The target was the periplasmic divalent cation tolerance protein CutA from Sphingomonadales.

Target sequence: MGRTCAGTARVSDNGAALIWCPFPDVESAKAAAQVLLEERLVACANIAPAMTSVFRYKDKVQSATEAGALFKTTGALLDAAIERLAALHPYDTPAISGWHADSAPQTTVGWLHDETVGGD

Starting minibinder: GPSNLPPMSEEELRRFLEDFHDNHGKLHGAKPKVPFMEQMEELGFSPEQAEEAFKLYLEFARRRKAQ

Co-folded model of the target and the binder:
């Protein structure tokens, strides 16, 4: 658990973390966000309602229209939020990426902790 | 013609969606949409009908994950 700051604490556990994930549509992104927020695994979600996803399938470049969601949480909750998101997502193998922010305003970090489980 | 839904009953559609999910549901990200739209075209669905069918597929997949 990355709550201990002294000595061995990872800087990333005490800071902001982000998760990016495409969804087939806005409705599915909002549904996943609803659950993550209710369970206090994320502090918010920003949903981009339309984007073009471009990828290779059977040696051809293909595209699809999707929604994208950016979830914001704490470094300590990043892995748990990703695991829960994968379970909620309509795809069996969703393209989830998560990372720790290198920096964020202290007020932003405080807000993330206030809105999530384990927020001191 | 082939664009008419009477040749595919509700039960036939459900069986199609189950088979599709078993064979393609684990493709990464948006990839399942590609073979889905291809198979709908082969069955005579218009692009608009295929998009509606894909919405039904997403609901089907979501319900199975919720079990």
């Amino acid at each position: 658990m990355g709550r201990t700051c002294a000595g061995t604490a990872r800087v990333s556990d005490n800071g902001a973390a982000l998760i990016w994930c495409p969804f087939p549509d806005v409705e599915s992104a909002k549904a996943a966000a609803q659950v993550l927020l209710e369970e206090r695994l994320v502090a918010c979600a920003n949903i981009a309602p339309a984007m073009t996803s471009v990828f290779r399938y059977k040696d051809k470049v293909q595209s699809a229209t999707e929604a994208g969601a950016l979830f914001k949480t704490t470094g300590a909750l990043l892995d748990a939020a990703i695991e829960r998101l994968a379970a909620l997502h309509p795809y069996d193998t969703p393209a989830i990426s998560g990372w720790h922010a290198d920096s964020a305003p202290q007020t932003t970090v405080g807000w993330l902790h206030d809105e999530t489980v384990g927020g001191d | 013609g082939p664009s008419n839904l009477p040749p595919m009953s509700e039960e036939e559609l459900r069986r199609f969606l189950e088979d599709f999910h078993d064979n393609h549901g684990k493709l990464h990200g948006a990839k399942p949409k590609v073979p889905f739209m291809e198979q709908m075209e082969e069955l005579g669905f218009s692009p608009e009908q295929a998009e509606e069918a894909f919405k039904l597929y997403l609901e089907f997949a979501r319900r199975r994950k919720a079990q």

All structures and binding effects here were predicted by computation, with no experimental measurements.

Judged against the starting design, the first reference, K33E + L58V + K65Y conferred diminished predicted binding. Binder Leu58 had rested on target Pro24 and Tyr91, and Lys65 had hydrogen-bonded to the target backbone at Ala86, His89 and Tyr91; Lys33 had no steady contact. The variant could not be placed reliably, but tyrosine seemed unlikely to replace lysine's several bonds.

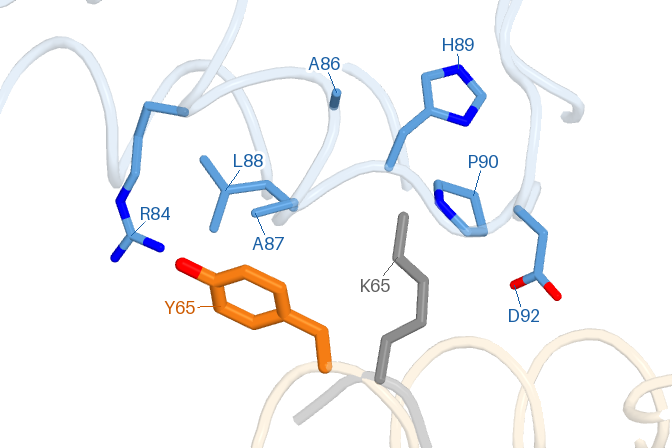
K65Y, overlaid on the earlier pose near target Ala86, His89 and Pro90, with the old side chain gray, the new one orange and target residues blue. Only one of the repeated predictions is pictured each time, with dashes for its possible hydrogen bonds; a bond that most other predictions lack is treated as absent in the text.

The G29S + A30S + V34M variant, set against the reference, was a weaker predicted binder. Binder Gly29 had made a backbone hydrogen bond with target Thr93, Ala30 had touched Phe55, and Val34 had met Phe55, Tyr57 and Gln62. Larger side chains may have crowded these sites, though no dependable pose emerged.

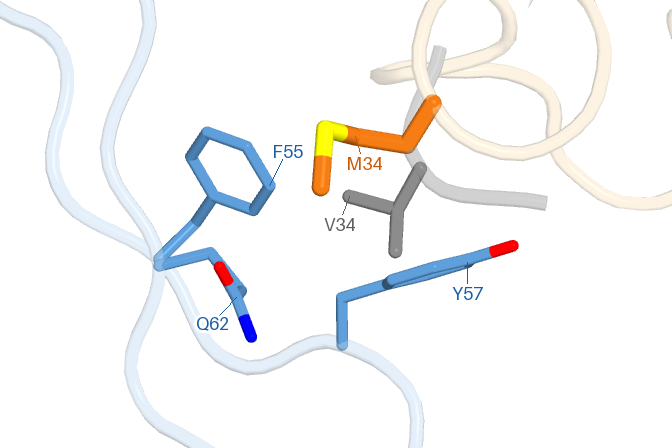
V34M beside target Phe55, Tyr57 and Gln62.

Incorporating A30M + K31F + R62T reduced predicted affinity. In the binder's second helix, Ala30 and Lys31 had lain against target Phe55, with Lys31 also reaching Tyr57; Arg62 had no stable partner. The variant's placement was uncertain, so poor accommodation of two bulky neighbors was only a possible explanation.

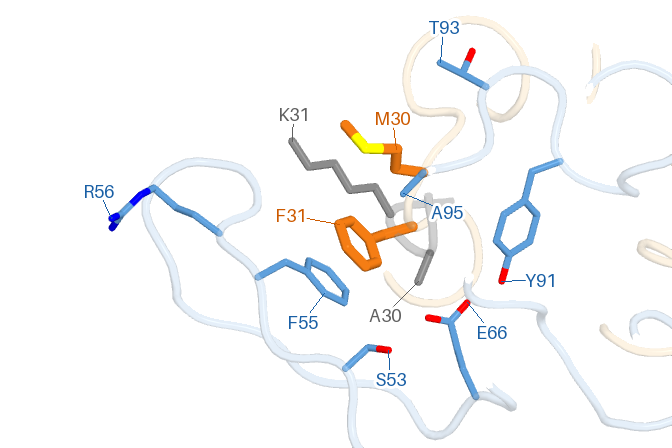
A30M + K31F, overlaid on the earlier pose near target Phe55, Arg56 and Glu66.

Once L27Y + G29Y was introduced, the binder became weaker in the predictions. Both positions lay in the binder's interface loop, Leu27 against target Tyr57 and Gly29 bonded to Thr93. No convincing pose was found; the loop may have needed glycine's small size and backbone freedom.

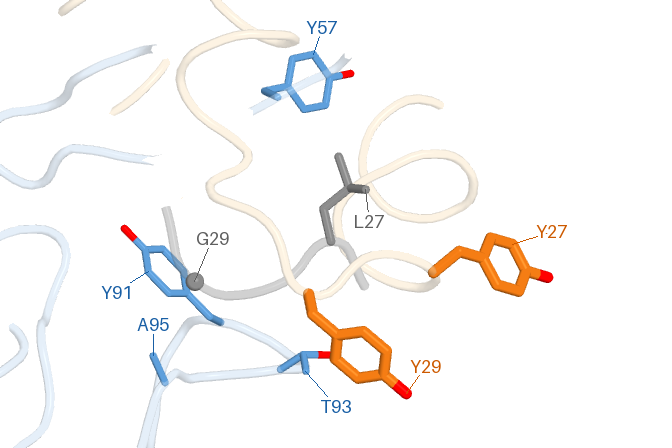
L27Y + G29Y, overlaid on the earlier pose near target Tyr57, Tyr91 and Thr93.

Compared with the reference, H24F + K31R + P35A conferred improved predicted binding. Binder Arg31 kept lysine's packing on target Phe55 and Tyr57 and added a hydrogen bond to the Arg56 backbone, a natural role for a guanidinium group. Ala35 still met Tyr57, which Phe24 only grazed. Elsewhere, binder Glu38 gained a salt bridge with target Lys58, Phe54 reached Pro24 and Lys33 bonded to the Thr65 backbone, while Val34 left Gln62. This variant became the reference.

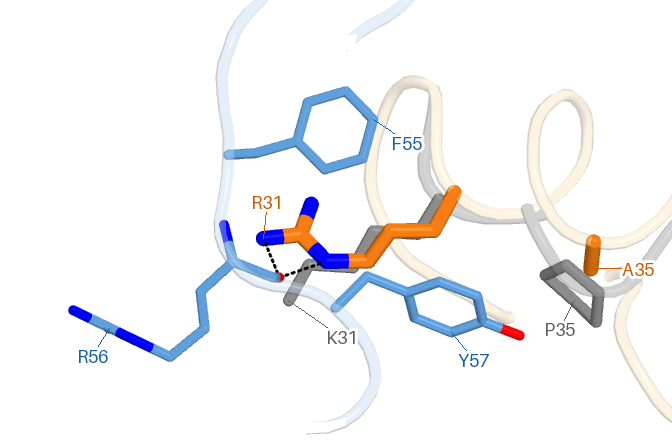
K31R + P35A beside target Phe55, Arg56 and Tyr57.

The G25N + P32V variant was a stronger predicted binder than the reference. Binder Gly25 had hardly reached target Asp92, whereas Asn25 packed against it and formed a hydrogen bond, as suits an amide beside a carboxylate. Val32 and Phe54 both gained contact with target Tyr91, plausibly outweighing the loss of the Lys33 bond. Both substitutions were carried forward.

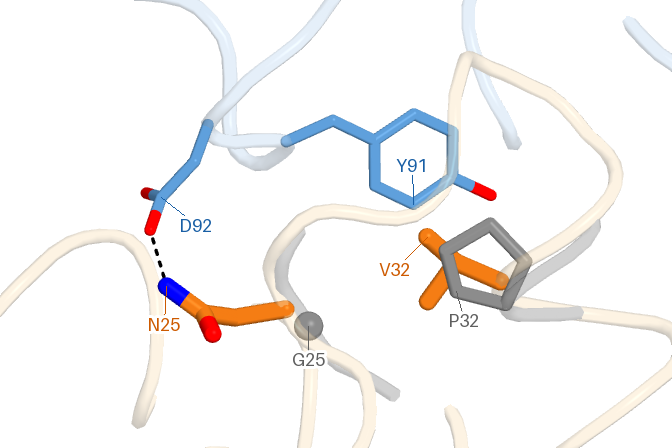
G25N + P32V beside target Tyr91 and Asp92.

Incorporating H21Y + E59D + R62L boosted predicted affinity. In the binder's third helix, Arg62 had only brushed target Ser28, while Leu62 settled on Pro90, a good nonpolar match. Binder Asn25 gained hydrogen bonds to the Pro90 and Asp92 backbones and packing on Tyr91. Tyr21, like histidine, scarcely touched Asp92, and position 59 still lacked a steady contact. No substitution could be credited alone, and all three entered the reference.

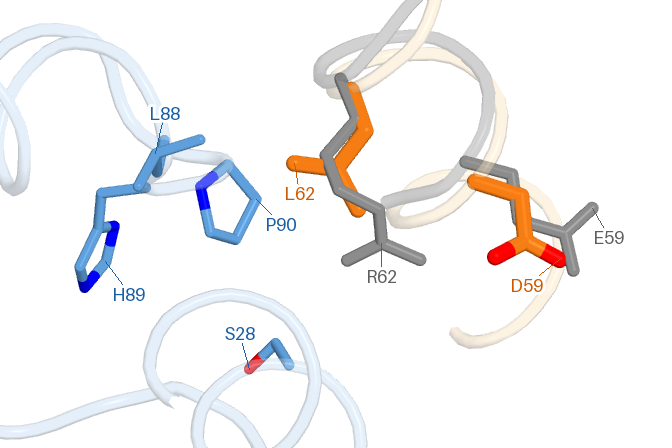
R62L + E59D, shown with target Ser28, His89 and Pro90.

With L27F + V32A introduced, the binder was predicted to be much weaker. Binder Phe27 and Ala32 kept their predecessors' partners, target Tyr57 and Tyr91, but Asn25 lost its backbone bonds to Pro90 and Asp92 and its packing on Tyr91. The altered side-chain sizes may have shifted the loop.

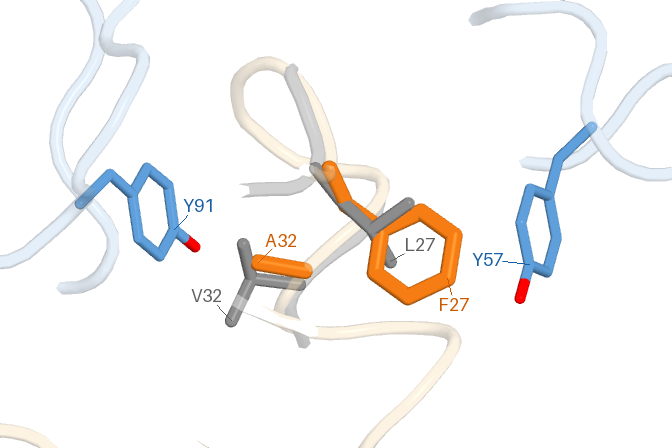
L27F + V32A beside target Tyr57 and Tyr91.

Judged against the reference, L27V + F54P + L62F conferred greatly diminished predicted binding. Binder Leu27 had contacted target Tyr57, Phe54 had covered Pro24 and Tyr91, and Leu62 had met Pro90. There was no reliable pose, but proline removed an aromatic ring and could have disrupted the third helix.

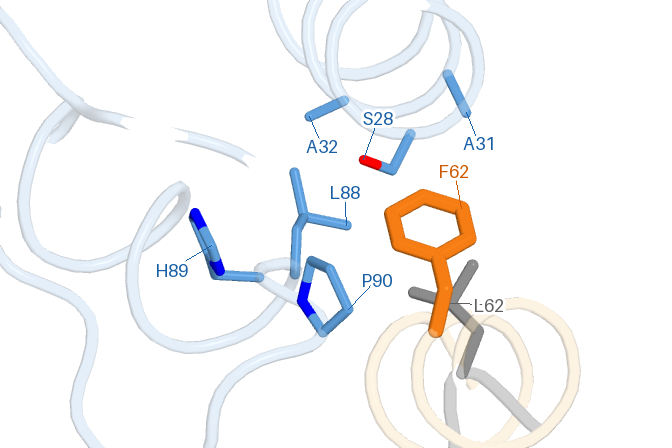
L62F near target Ser28, Ala31, Ala32 and Pro90.

The L27Q + E38A + L58F variant was a far weaker predicted binder. It put a polar residue where binder Leu27 had met target Tyr57, removed the acid paired with target Lys58, and enlarged the leucine lying on Pro24 and Pro90. Any of these could have mattered, and the pose was too uncertain to say which.

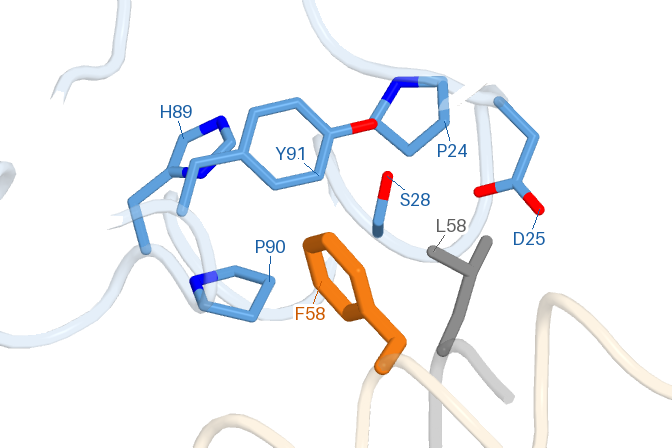
L58F near target Pro24, Pro90 and Tyr91.

Incorporating L27V + R31S + A35D reduced predicted affinity. Binder Asp35 gained a hydrogen bond to target Tyr57 and a salt bridge with Lys58, and Val27 still reached Tyr57. However, the short Ser31 gave up arginine's Phe55 packing and Arg56 bond, and binder Ala30 lost contact with Glu66. The new polar contacts apparently did not compensate.

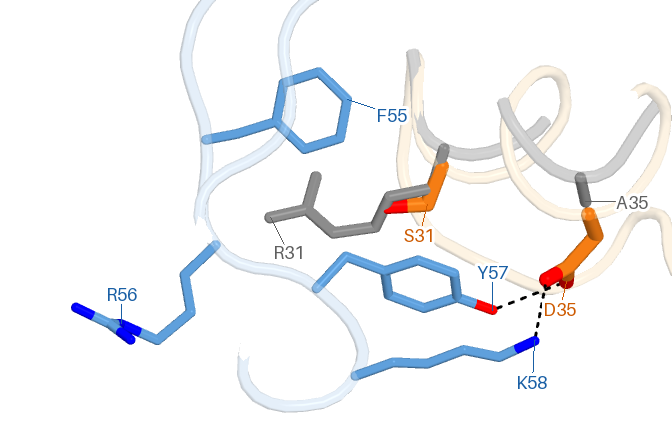
R31S + A35D beside target Phe55, Arg56, Tyr57 and Lys58.

Once V34E + A61V was introduced, the modelled binding became much weaker. Binder Glu34 kept valine's contacts with target Phe55 and Tyr57 and added Gln62, while Val61, like alanine, met Pro90. Despite some extra packing elsewhere, Asn25 lost its two backbone bonds and its Tyr91 contact. Placing a carboxylate against aromatic rings may also have been costly.

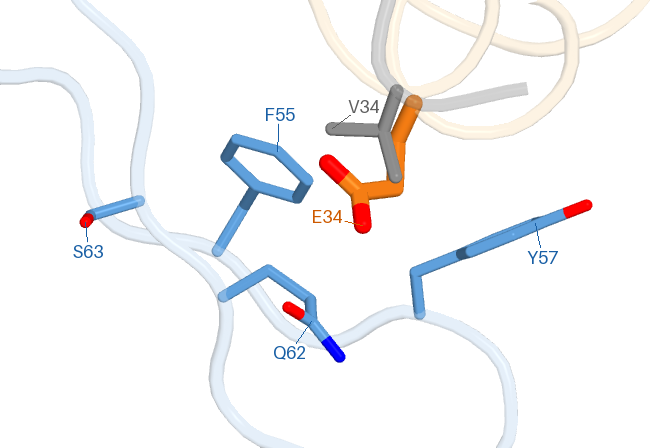
V34E beside target Phe55, Tyr57 and Gln62.

Relative to the reference, K26N + R31W + K65M conferred sharply diminished predicted binding. Binder Asn26 preserved the backbone bond to target Thr93, and Trp31 retained arginine's contacts. Met65, lacking an amino group, lost all of lysine's hydrogen bonds, a likely contributor. Binder His28, Ala30 and Leu58 also lost packing on target Ala95, Glu66 and Pro90, respectively.

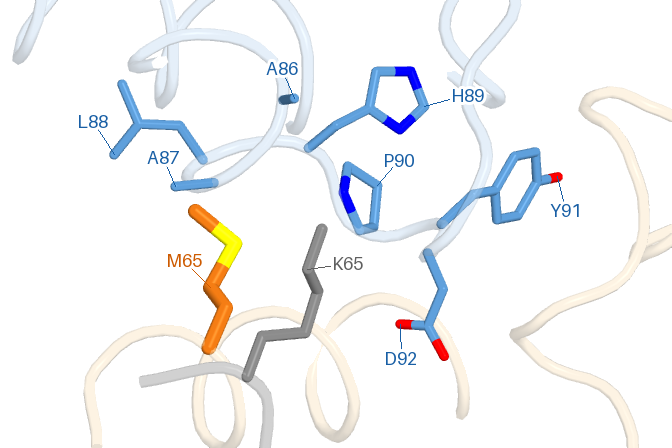
K65M near target Ala86, His89, Pro90 and Tyr91.

The A35S + F54W + K65E variant was a much weaker predicted binder. Binder Ser35 packed on target Tyr57, and Trp54 kept phenylalanine's partners, although Leu58 left Pro90. Glu65 lost lysine's bonds to the target backbone and brought a negative charge near Asp92, probably causing repulsion.

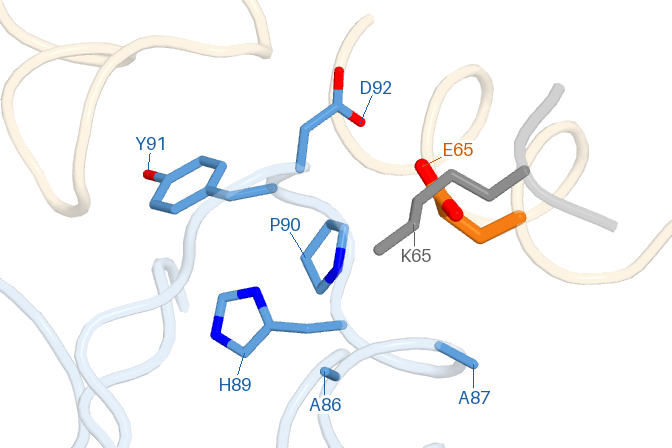
K65E near target His89, Pro90, Tyr91 and Asp92.

Incorporating R31E + K65Q greatly reduced predicted affinity. Binder Glu31 stayed on target Phe55 and Tyr57 but lost the Arg56 bond. Gln65 hydrogen-bonded to Asp92 and the backbone of His89, Pro90 and Tyr91, though no longer to Ala86. Binder Asn25 again lost its backbone bonds and Tyr91 packing. These losses, or the removal of two positive charges, may have outweighed glutamine's bonds.

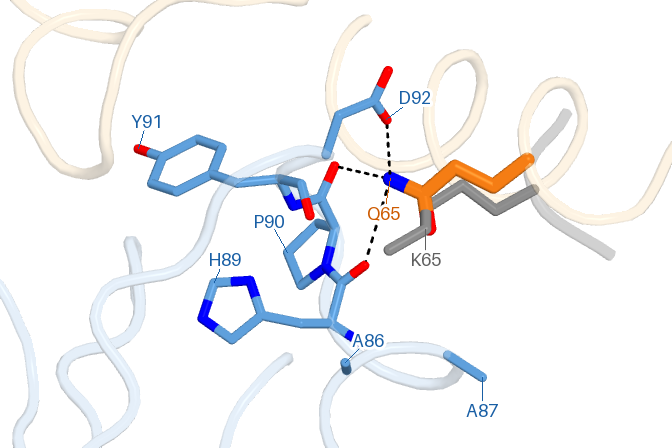
K65Q near target His89, Pro90, Tyr91 and Asp92.

Once N25Y + A61I + L62F was introduced, the binder became far weaker in the predictions. Binder Tyr25 merely packed on target Asp92, losing all of asparagine's hydrogen bonds. Ile61 stayed on Pro90, but Phe62 moved to target Ala31 and Ala32. Binder Phe54 also left Tyr91 and Lys65 lost its Ala86 bond, suggesting that the bulkier residues disturbed the fit.

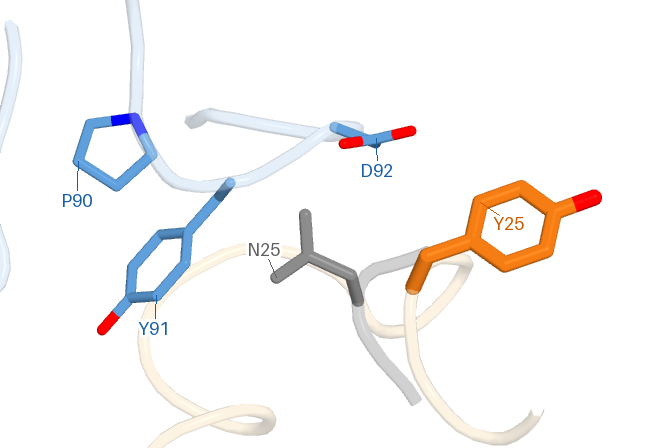
N25Y beside target Pro90, Tyr91 and Asp92.

The best design carried H21Y + H24F + G25N + K31R + P32V + P35A + E59D + R62L. It had a confidently modelled interface and was predicted to bind far better than the start.

Final sequence: GPSNLPPMSEEELRRFLEDFYDNFNKLHGARVKVAFMEQMEELGFSPEQAEEAFKLYLDFALRRKAQ

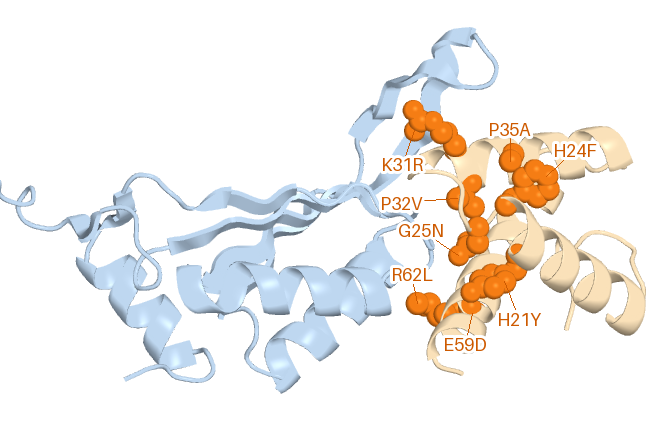
The final complex, with the target pale blue, the binder pale orange and side chains differing from the start as orange spheres.

The predictions favored a binder engaging two target regions, although grouped substitutions left each position's preference an inference. Along the target's Ala86–Ala95 stretch, they favored hydrogen bonding from a compact amide at binder position 25, the backbones of residues 26 and 29, and a lysine at 65. Binder Val32, Phe54, Leu58, Ala61 and Leu62 supplied nonpolar cover for target Pro24, Pro90 and Tyr91. At the target's Phe55–Tyr57 strand, they favored small or medium aliphatic residues at binder positions 27, 30 and 34, a long hydrogen-bond donor such as arginine at 31, and an acid at 38 facing target Lys58. The predictions disfavored combinations that replaced binder Lys65, Leu27 or Gly29, added bulk at 25, 61 or 62, put acids at 31 or 34, or introduced proline at 54.